Q: What surface does the binder cover on this target, small ribosomal subunit protein bS16? The binder is an antibody Fv.

The target sequence is: MVKLRLKRFGRRNRSHYRITAVDGRRPRDSRVLEELGWYDPRAKTADQQVSLNRERIEHWLSVGAQPSDTLRNLLVRHGIVVRNK

The starting design is: VH: QITLKESGPTLVKPTQTLTLTCTFSGFSDSNSYIIDSWIRQPPGKALEWLASIYLDDSKDYNPSLKSRLTVTKDTSKNQVVLTMTNMDPVDTATYYCARDKFSSFAYWGQGTLVTVSS VL: DIQMTQSPSSLSTSVGDRVTITCRASQDIDDDLAWYQQKPGKAPKLLIYDAQNLQSGVASRFSGSGSGTDFTFTISSLQPEDVATYFCQQSDYTPYTFGQGTKLEIK

Structure prediction before any mutation:
């Protein structure tokens, strides 16, 4: 089972996030399968806030990958269709 | 493939200002958040982080050296510049530039030895 | 500042042996720890990020584990080309800090 998630990086008080596809079969040992972009919630301009590899994200969604709730909202806001399930 | 190269003087006298330039070349991954950093290593000693500059041009400096350091970038030239004032013989080290990948220094230049001596 | 204490400071062992190096942070850094290899006259090379994730292009005999304050780096079967100095580094708090290193040799 593949999950799409945000993983925090950067120092405390200046969090950035990467968007990853991970193997969720063993949560403690989740392996990064693909890096799909990044998200900076504190960016001053929309152009600096997010970068999405749309083609690869849509591929993982098409094979049943499950995004976290926060990532789902981010994807939908940027025009990526995420099916309910 | 991204390549990093440090350039600048290899010999500096005490009290002078050091200016180092890191030039990036090669393929750039558009899905990576870019953070570029300067790290130094005195001969035979541990690495010491100096400064980082973020995609949005915000900066972090090592607090012990903050008054002496300035980092800037010019994205049109693919360059990051470190300035360090009031050099002292204890600042003799190999200076590296590096590009961050997810809070880890994934790409490094070859380093340049800067000697501070009269 | 967060101190990173590595153990041992040096290690001499045989080809094929399992190598274990530890790193202790002076306070909780979650999993924000990396491991690097550095050979004489060369820049460090990233091996492990976020405590346990293998960097692309790095041999599978290298692994990392731990979270919080205690971290372990392992080479499952030492190869001749693994002779180097190994460092841990934390990235949770500025200044980012490195361990003093563990020099690995083959006897």
């Amino acid at each position: 089972m593949v999950k799409l998630r945000l993983k925090r990086f950067g120092r405390r008080n200046r969090s950035h996030y990467r968007i990853t596809a991970v193997d969720g079969r063993r949560p403690r040992d989740s392996r990064v399968l693909e890096e799909l972009g990044w998200y900076d919630p504190r960016a001053k301009t929309a152009d600096q806030q997010v970068s999405l590899n749309r083609e690869r994200i849509e591929h993982w969604l098409s094979v049943g990958a499950q995004p976290s709730d926060t990532l789902r909202n981010l994807l939908v806001r940027h025009g990526i269709v995420v099916r309910n399930k | 493939q991204i390549t990093l190269k440090e350039s600048g003087p290899t010999l500096v006298k005490p009290t002078q200002t050091l200016t180092l330039t890191c030039t990036f070349s090669g393929f750039s991954d558009s899905n990576s958040y870019i953070i570029d950093s300067w790290i130094r290593q005195p001969p035979g000693k541990a690495l010491e982080w100096l400064a980082s500059i973020y995609l949005d041009d915000s900066k972090d400096y090592n607090p012990s050296l903050k008054s002496r350091l300035t980092v800037t970038k010019d994205t049109s030239k693919n360059q990051v510049v470190l300035t360090m004032t009031n050099m002292d013989p204890v600042d003799t080290a190999t200076y590296y530039c590096a590009r961050d990948k997810f809070s880890s220094f994934a790409y490094w230049g070859q380093g340049t030895l800067v000697t501070v001596s009269s | 500042d967060i101190q990173m204490t590595q153990s041992p400071s040096s290690l001499s062992t045989s080809v094929g042996d399992r190598v274990t190096i530890t790193c202790r942070a002076s306070q909780d850094i979650d999993d924000d720890l990396a491991w690097y290899q550095q050979k004489p006259g060369k820049a460090p090379k990233l091996l492990i990020y976020d405590a346990q994730n293998l960097q692309s292009g790095v041999a599978s005999r290298f692994s990392g584990s731990g979270s919080g304050t205690d971290f372990t780096f392992t080479i499952s079967s030492l190869q001749p080309e693994d002779v180097a100095t190994y460092f841990c580094q934390q990235s949770d708090y500025t200044p980012y800090t490195f361990g003093q290193g563990t020099k690995l040799e083959i006897k």

A: It covers a set of strands and adjoining loops, rich in arginine, with an aromatic patch formed by Phe9, His16 and Trp38. Every structure and outcome here is a computed prediction, with no measurement behind it. Binder residues are marked HC for heavy chain or LC for light chain, and unmarked residues are the target's. Numbering is sequential along each chain.

Q: What does LC Asn53Arg do to the starting design?

A: LC Asn53, in CDR-L2, only grazes Ser30 and Val32. The design ranks about the same, so the start remains the running best. Arginine grazes the same pair, apparently finding no use for its reach or charge.

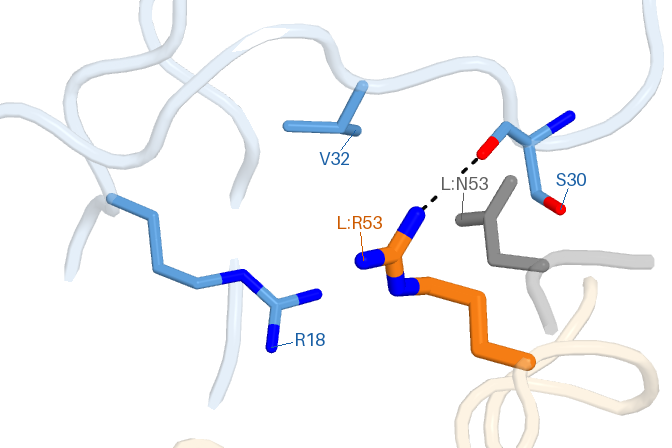
LC Asn53Arg is shown with the old side chain gray, the new one orange, and target Arg18, Ser30 and Val32 blue. Dashes in these pictures mark polar contacts in a single prediction; a bond that most other predictions lack is treated as absent in the text.

Q: And HC Ser58Asp + HC Ala106Glu?

A: HC Ser58, in CDR-H2, brushes Arg14, while HC Ala106, in CDR-H3, has no lasting contact. Predicted binding is essentially unchanged, and the pair is set aside. The aspartate forms a salt bridge with Arg14 and the glutamate finds no partner, so an added bridge need not improve a design.

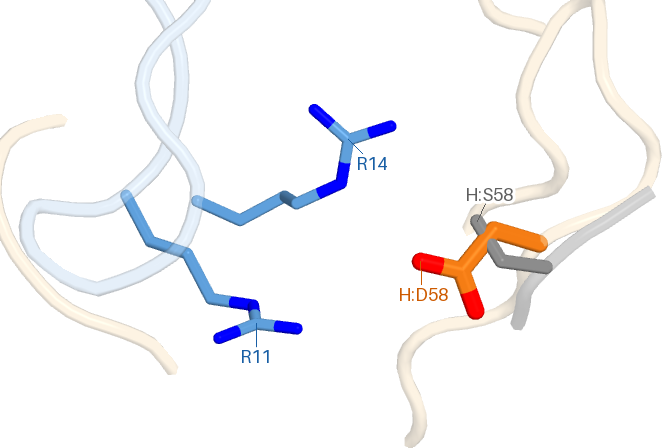
HC Ser58Asp is shown with target Arg11 and Arg14.

Q: What about HC Asn31Leu + HC Ser58Asp?

A: HC Asn31, in CDR-H1, lies loosely against Leu36, Gly37, Trp38, Ser51 and Asn53, and HC Ser58 brushes Arg14. This design ranks higher and becomes the running best. The leucine packs against target Asn53, and the aspartate bridges to Arg11. The binder shifts, gaining a bridge from HC Asp100 to Arg18 and losing one from HC Asp60 to Arg11. Closer packing and charge pairing may both help, but neither edit is tested alone.

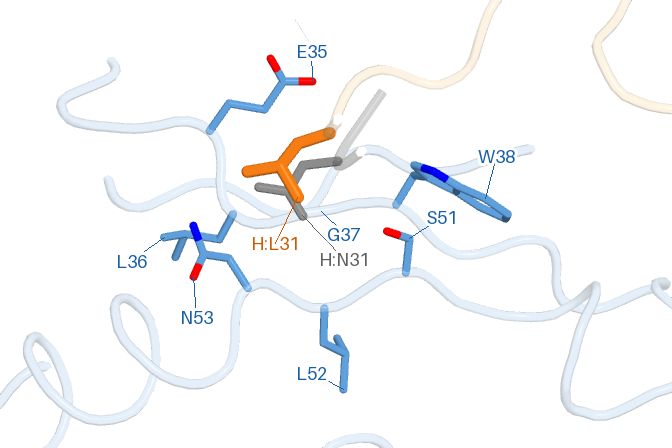
HC Asn31Leu is shown with nearby target residues, including Trp38, Ser51 and Asn53.

Q: From there, how does LC Asp50Ser fare?

A: In the running best, this CDR-L2 aspartate just reaches Lys7. The design ranks far lower. Serine holds no steady contact, and the binder moves, losing HC Ile35's packing against Phe9 and HC Asp58's bridge to Arg11. The acid may help orient the binder on this basic surface, since its faint direct contact hardly explains the drop.

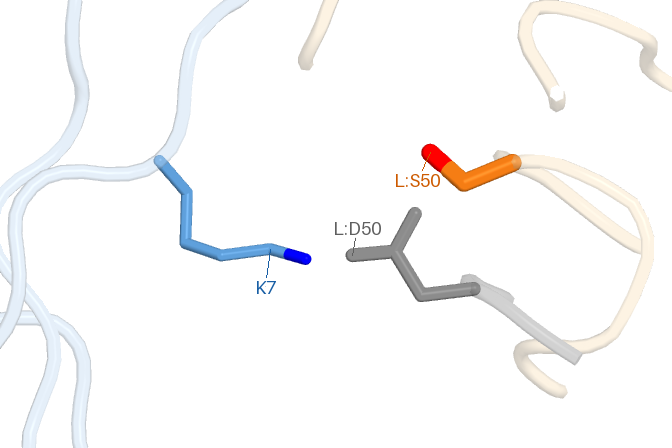
LC Asp50Ser is shown with target Lys7.

Q: What happens with HC Asp60Trp + HC Asp100Val?

A: HC Asp60, in CDR-H2, rests against Arg11, and HC Asp100, in CDR-H3, bridges to Arg18. The pair is predicted to weaken binding greatly. The binder cannot be placed reliably, so its new contacts are unknown. Replacing two arginine-facing acids with hydrophobic residues is a plausible cause.

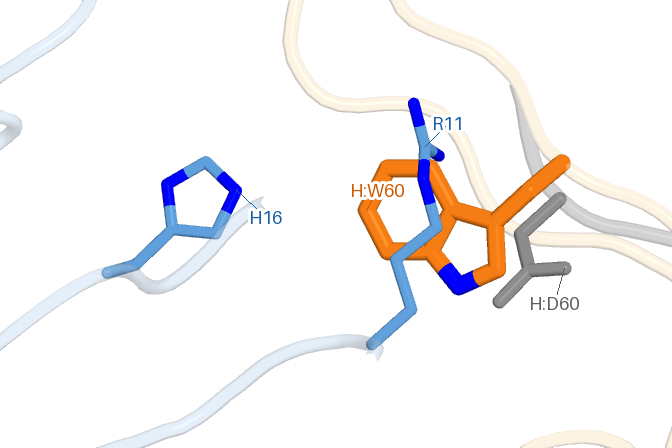
HC Asp60Trp is shown with target Arg11 and His16.

Q: And HC Ser103His + LC Asn53Gln?

A: HC Ser103, in CDR-H3, skims Phe9 and Arg18, while LC Asn53 packs against Val32 and hydrogen-bonds to its backbone. The design ranks lower. Histidine packs against Phe9, and glutamine keeps the Val32 contacts while adding a bond to Ser30's backbone. However, HC Asp100 loses its Arg18 bridge. The larger side chains may gain locally at the expense of the wider fit.

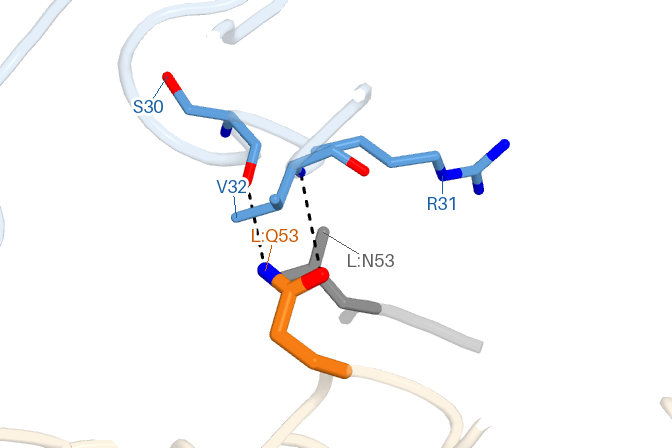
LC Asn53Gln is shown with target Ser30, Arg31 and Val32.

Q: What does HC Asp60Glu do?

A: The aspartate lies against Arg11, and lengthening it is predicted to weaken binding. Glutamate keeps that packing and adds a salt bridge, but HC Asp100 loses its bridge to Arg18 and LC Asn53 lets go of Val32. With the charge unchanged, the extra length probably alters how the binder sits.

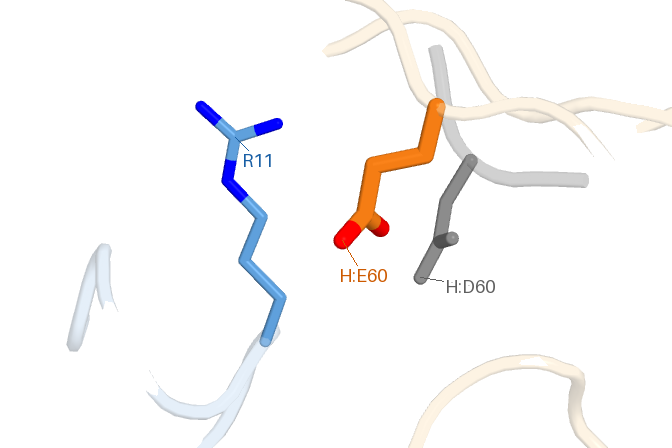
HC Asp60Glu is shown with target Arg11.

Q: How about HC Ser32Gly + HC Ser103Asp?

A: HC Ser32, in CDR-H1, hydrogen-bonds to Glu35, and HC Ser103 skims Phe9 and Arg18. This ranks lower than the running best. Glycine gives up the bond and only brushes Trp38, while aspartate packs against Phe9 and bonds to Gly10's backbone. The HC Asp100 bridge goes again. Either loss, or a more flexible loop, could be responsible.

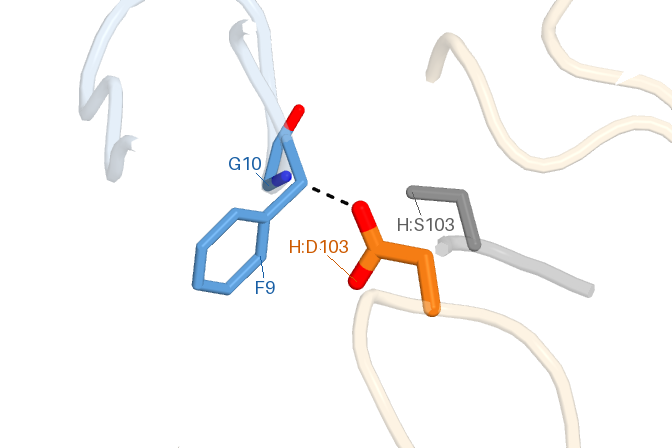
HC Ser103Asp is shown with target Phe9 and Gly10.

Q: What comes of HC Tyr33Phe + HC Asp58Asn?

A: HC Tyr33, in CDR-H1, nestles against Phe9, His16 and Trp38 and hydrogen-bonds to His16. HC Asp58 bridges to Arg11. The design ranks far lower. Phenylalanine has no stable contact, leaving the patch to HC Ile34, and asparagine merely grazes Arg11 and Arg14. The tyrosine hydroxyl may hold the ring in place, though its loss cannot be separated from that of the charge.

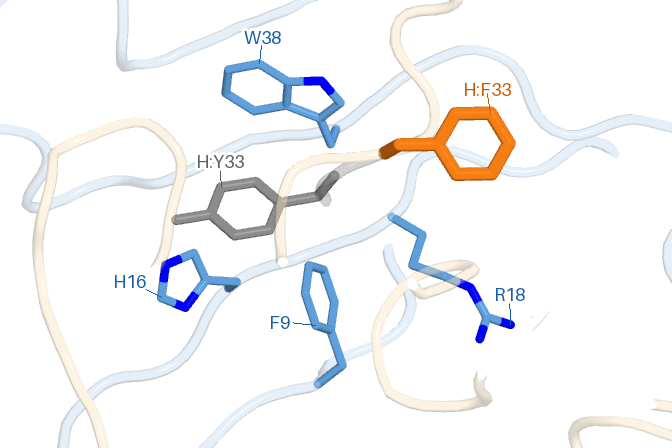
HC Tyr33Phe is shown with target Phe9, His16, Arg18 and Trp38.

Q: And HC Asp56Ser?

A: This CDR-H2 aspartate bridges to Arg14 and also sits close to Asp40. The edit is predicted to strengthen binding and joins the running best. Serine lightly touches Gln48, and HC Lys59 loses a backbone hydrogen bond to Arg11. Relieving repulsion from Asp40 seems to be worth more than the lost bridge.

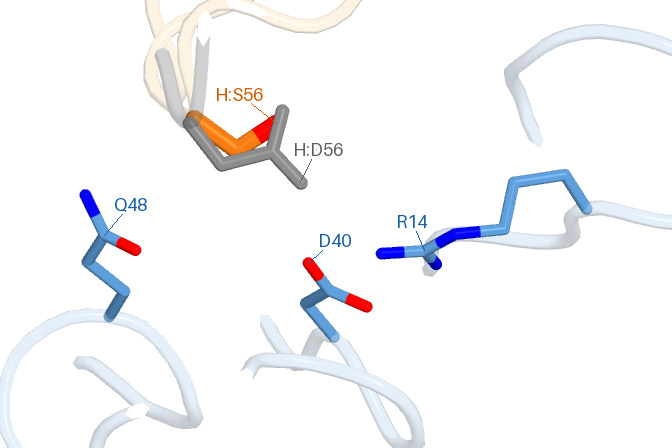
HC Asp56Ser is shown with target Arg14, Asp40 and Gln48.

Q: On that background, what does HC Asp100Ser do?

A: The aspartate pairs with Arg18, and without it the design ranks lower. Serine makes no lasting contact, and LC Asp32 loses its bridge to Lys7. New bridges form to Arg11, Arg12 and Arg14, but apparently do not compensate.

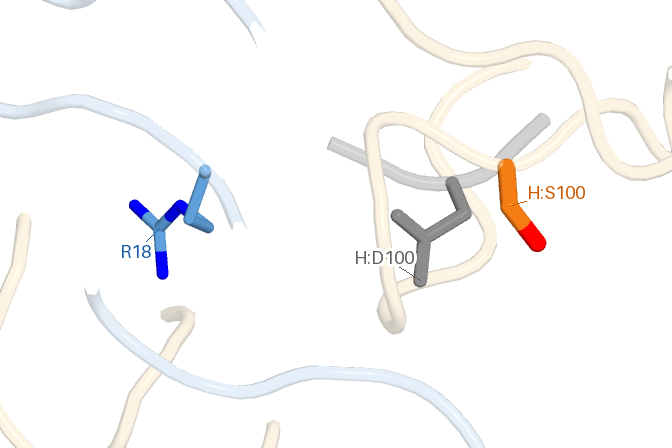
HC Asp100Ser is shown with target Arg18.

Q: What about HC Asp100Thr + LC Gln52Asn?

A: HC Asp100 pairs with Arg18, while LC Gln52, in CDR-L2, packs against Asp29 and hydrogen-bonds to it. Binding is predicted to weaken. Threonine finds no steady partner, and the shorter asparagine keeps the bond but loses the packing. The serine result suggests that removing the acid contributes here too.

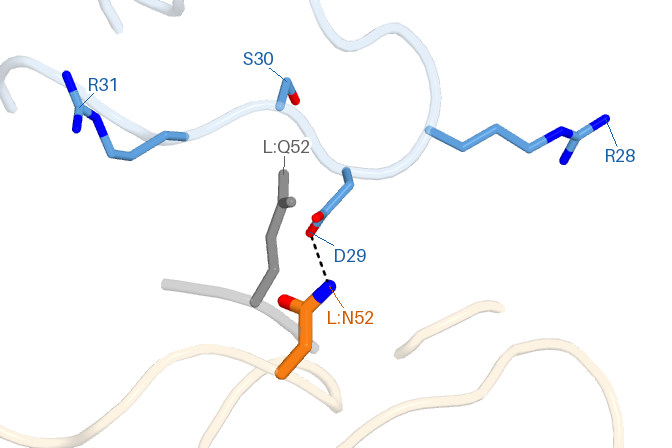
LC Gln52Asn is shown with target Arg28, Asp29, Ser30 and Arg31.

Q: How does HC Leu31Thr + HC Phe102Glu fare?

A: HC Leu31 packs against target Asn53 and makes a backbone hydrogen bond to Trp38. HC Phe102, in CDR-H3, lies against Arg18 and Glu35. The design ranks far lower. Both replacements make only glancing contacts. Lost packing at either site could explain this, and Glu35 may repel the new glutamate despite the arginine nearby.

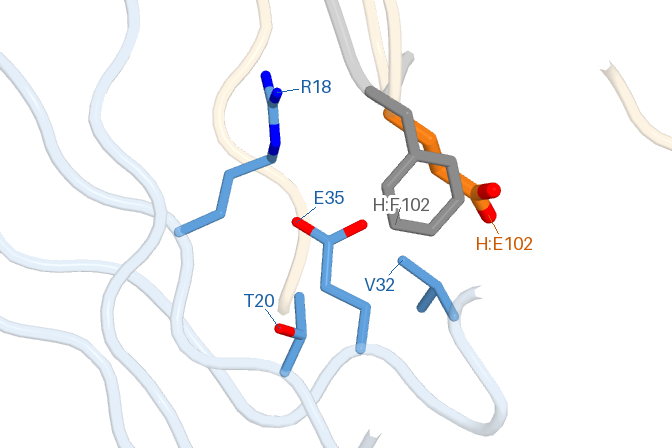
HC Phe102Glu is shown with target Arg18, Thr20, Val32 and Glu35.

Q: And HC Lys59Asp + HC Asp60Glu?

A: Both CDR-H2 residues meet Arg11, the lysine faintly and the aspartate more closely. Together the edits are predicted to weaken binding sharply. HC Asp59 remains peripheral and HC Glu60 bridges to Arg11, but the binder shifts and HC Tyr33 loses its packing on the aromatic patch. That loss probably outweighs the bridge.

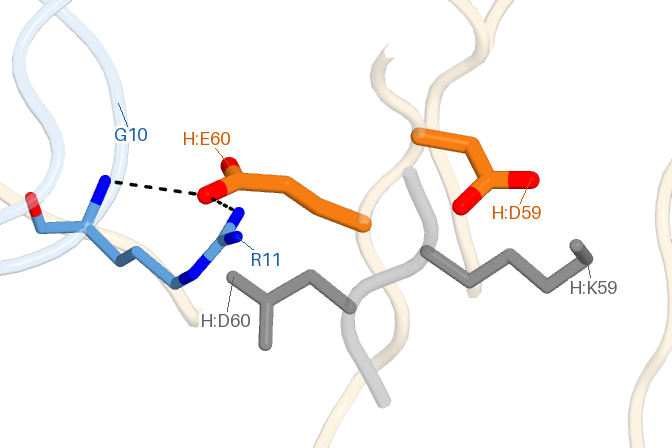
HC Lys59Asp + HC Asp60Glu is shown with target Gly10 and Arg11.

Q: What happens with LC Thr94His?

A: This CDR-L3 threonine brushes Arg11. With histidine, the design ranks lower. The ring packs against Arg11, which swaps its salt bridge from HC Asp58 to HC Asp60. Other bridges are gained, so the contacts give no clear reason for the decline.

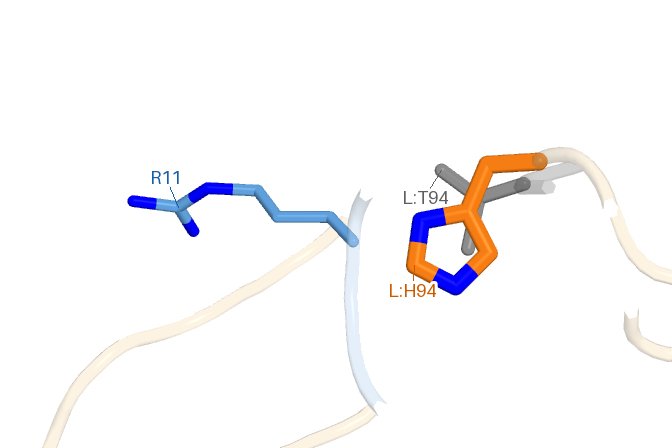
LC Thr94His is shown with target Arg11.

Q: What does LC Tyr93Glu do?

A: LC Tyr93, in CDR-L3, rests against Arg12. The design ranks about level with the running best, and the edit is not kept. Glutamate preserves the packing and hydrogen-bonds to Arg12's backbone, suggesting that the aromatic ring is dispensable.

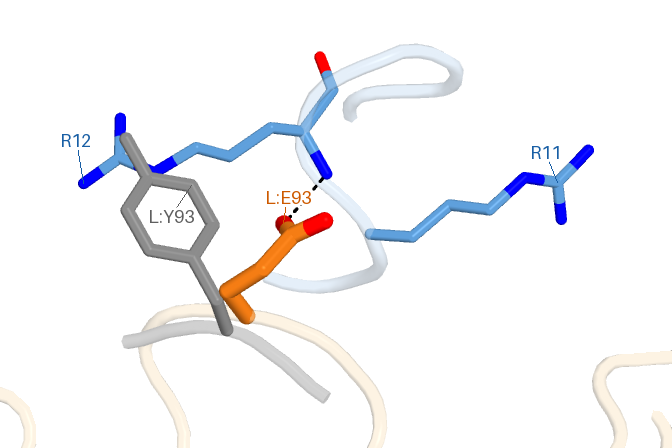
LC Tyr93Glu is shown with target Arg11 and Arg12.

Q: And LC Tyr93Asp?

A: It replaces the same tyrosine against Arg12. This design ranks higher and becomes the running best. Aspartate makes the same kinds of contact as glutamate, and with either acid HC Asp60 bridges to Arg11. Here, though, LC Asp92 also gains a bridge to Arg12, and HC Asp58 one to Arg14. The shorter side chain may let this arginine-rich loop settle better among the binder's acids.

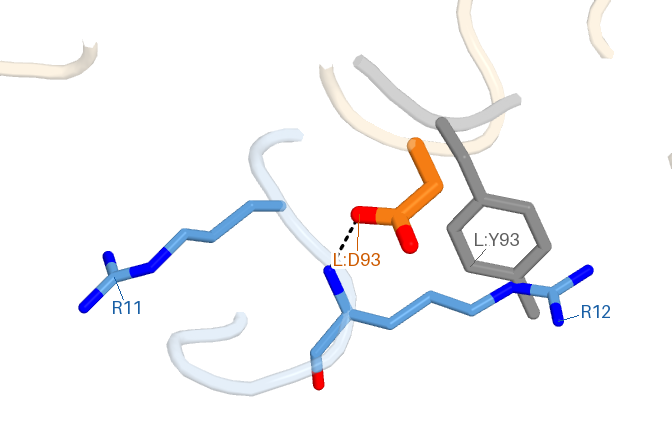
LC Tyr93Asp is shown with target Arg11 and Arg12.

Q: Which design is best overall?

A: It carries HC Asn31Leu + HC Asp56Ser + HC Ser58Asp + LC Tyr93Asp. It ranks far higher than the start, and its interface is predicted with confidence.

Its sequence is: VH: QITLKESGPTLVKPTQTLTLTCTFSGFSDSLSYIIDSWIRQPPGKALEWLASIYLSDDKDYNPSLKSRLTVTKDTSKNQVVLTMTNMDPVDTATYYCARDKFSSFAYWGQGTLVTVSS VL: DIQMTQSPSSLSTSVGDRVTITCRASQDIDDDLAWYQQKPGKAPKLLIYDAQNLQSGVASRFSGSGSGTDFTFTISSLQPEDVATYFCQQSDDTPYTFGQGTKLEIK

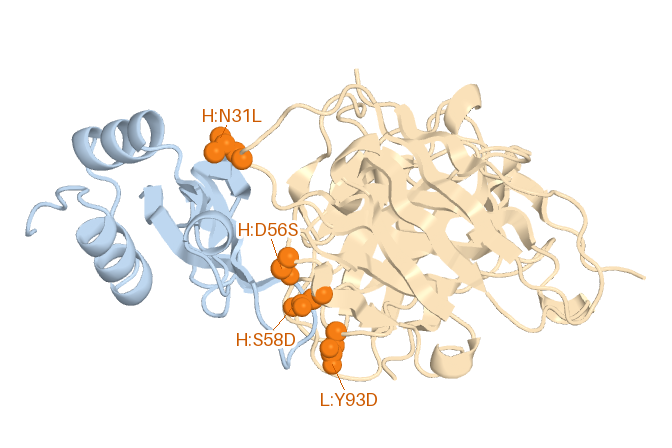
The whole final complex is shown with the target pale blue, the binder pale orange, and side chains that differ from the start as orange spheres.

Q: What does this target want from a binder?

A: The predictions favor aromatic and hydrophobic packing surrounded by well-placed acids. HC Tyr33 covers Phe9, His16 and Trp38, supported by HC Ile35, HC Tyr54 and HC Leu55. HC Phe102 lies against Arg18 and Glu35, and HC Leu31 against target Asn53, though the evidence for HC positions 31, 33 and 102 comes from paired edits.

Aspartates suit the basic residues: HC Asp58 and HC Asp60 face Arg14 and Arg11, LC Asp31 and LC Asp32 face Lys7, LC Asp50 pairs with Arg18, and LC Asp92 with Arg8 and Arg12. Aspartate ranks above glutamate at HC position 60 and LC position 93. HC Asp100 is also favored, although its Arg18 bridge is not among the final design's contacts. At HC position 56, near Asp40, a small neutral serine is preferred to an acid.

The predictions argue against removing LC Asp50, putting histidine at LC position 94, or gaining a salt bridge at the cost of packing on the aromatic patch.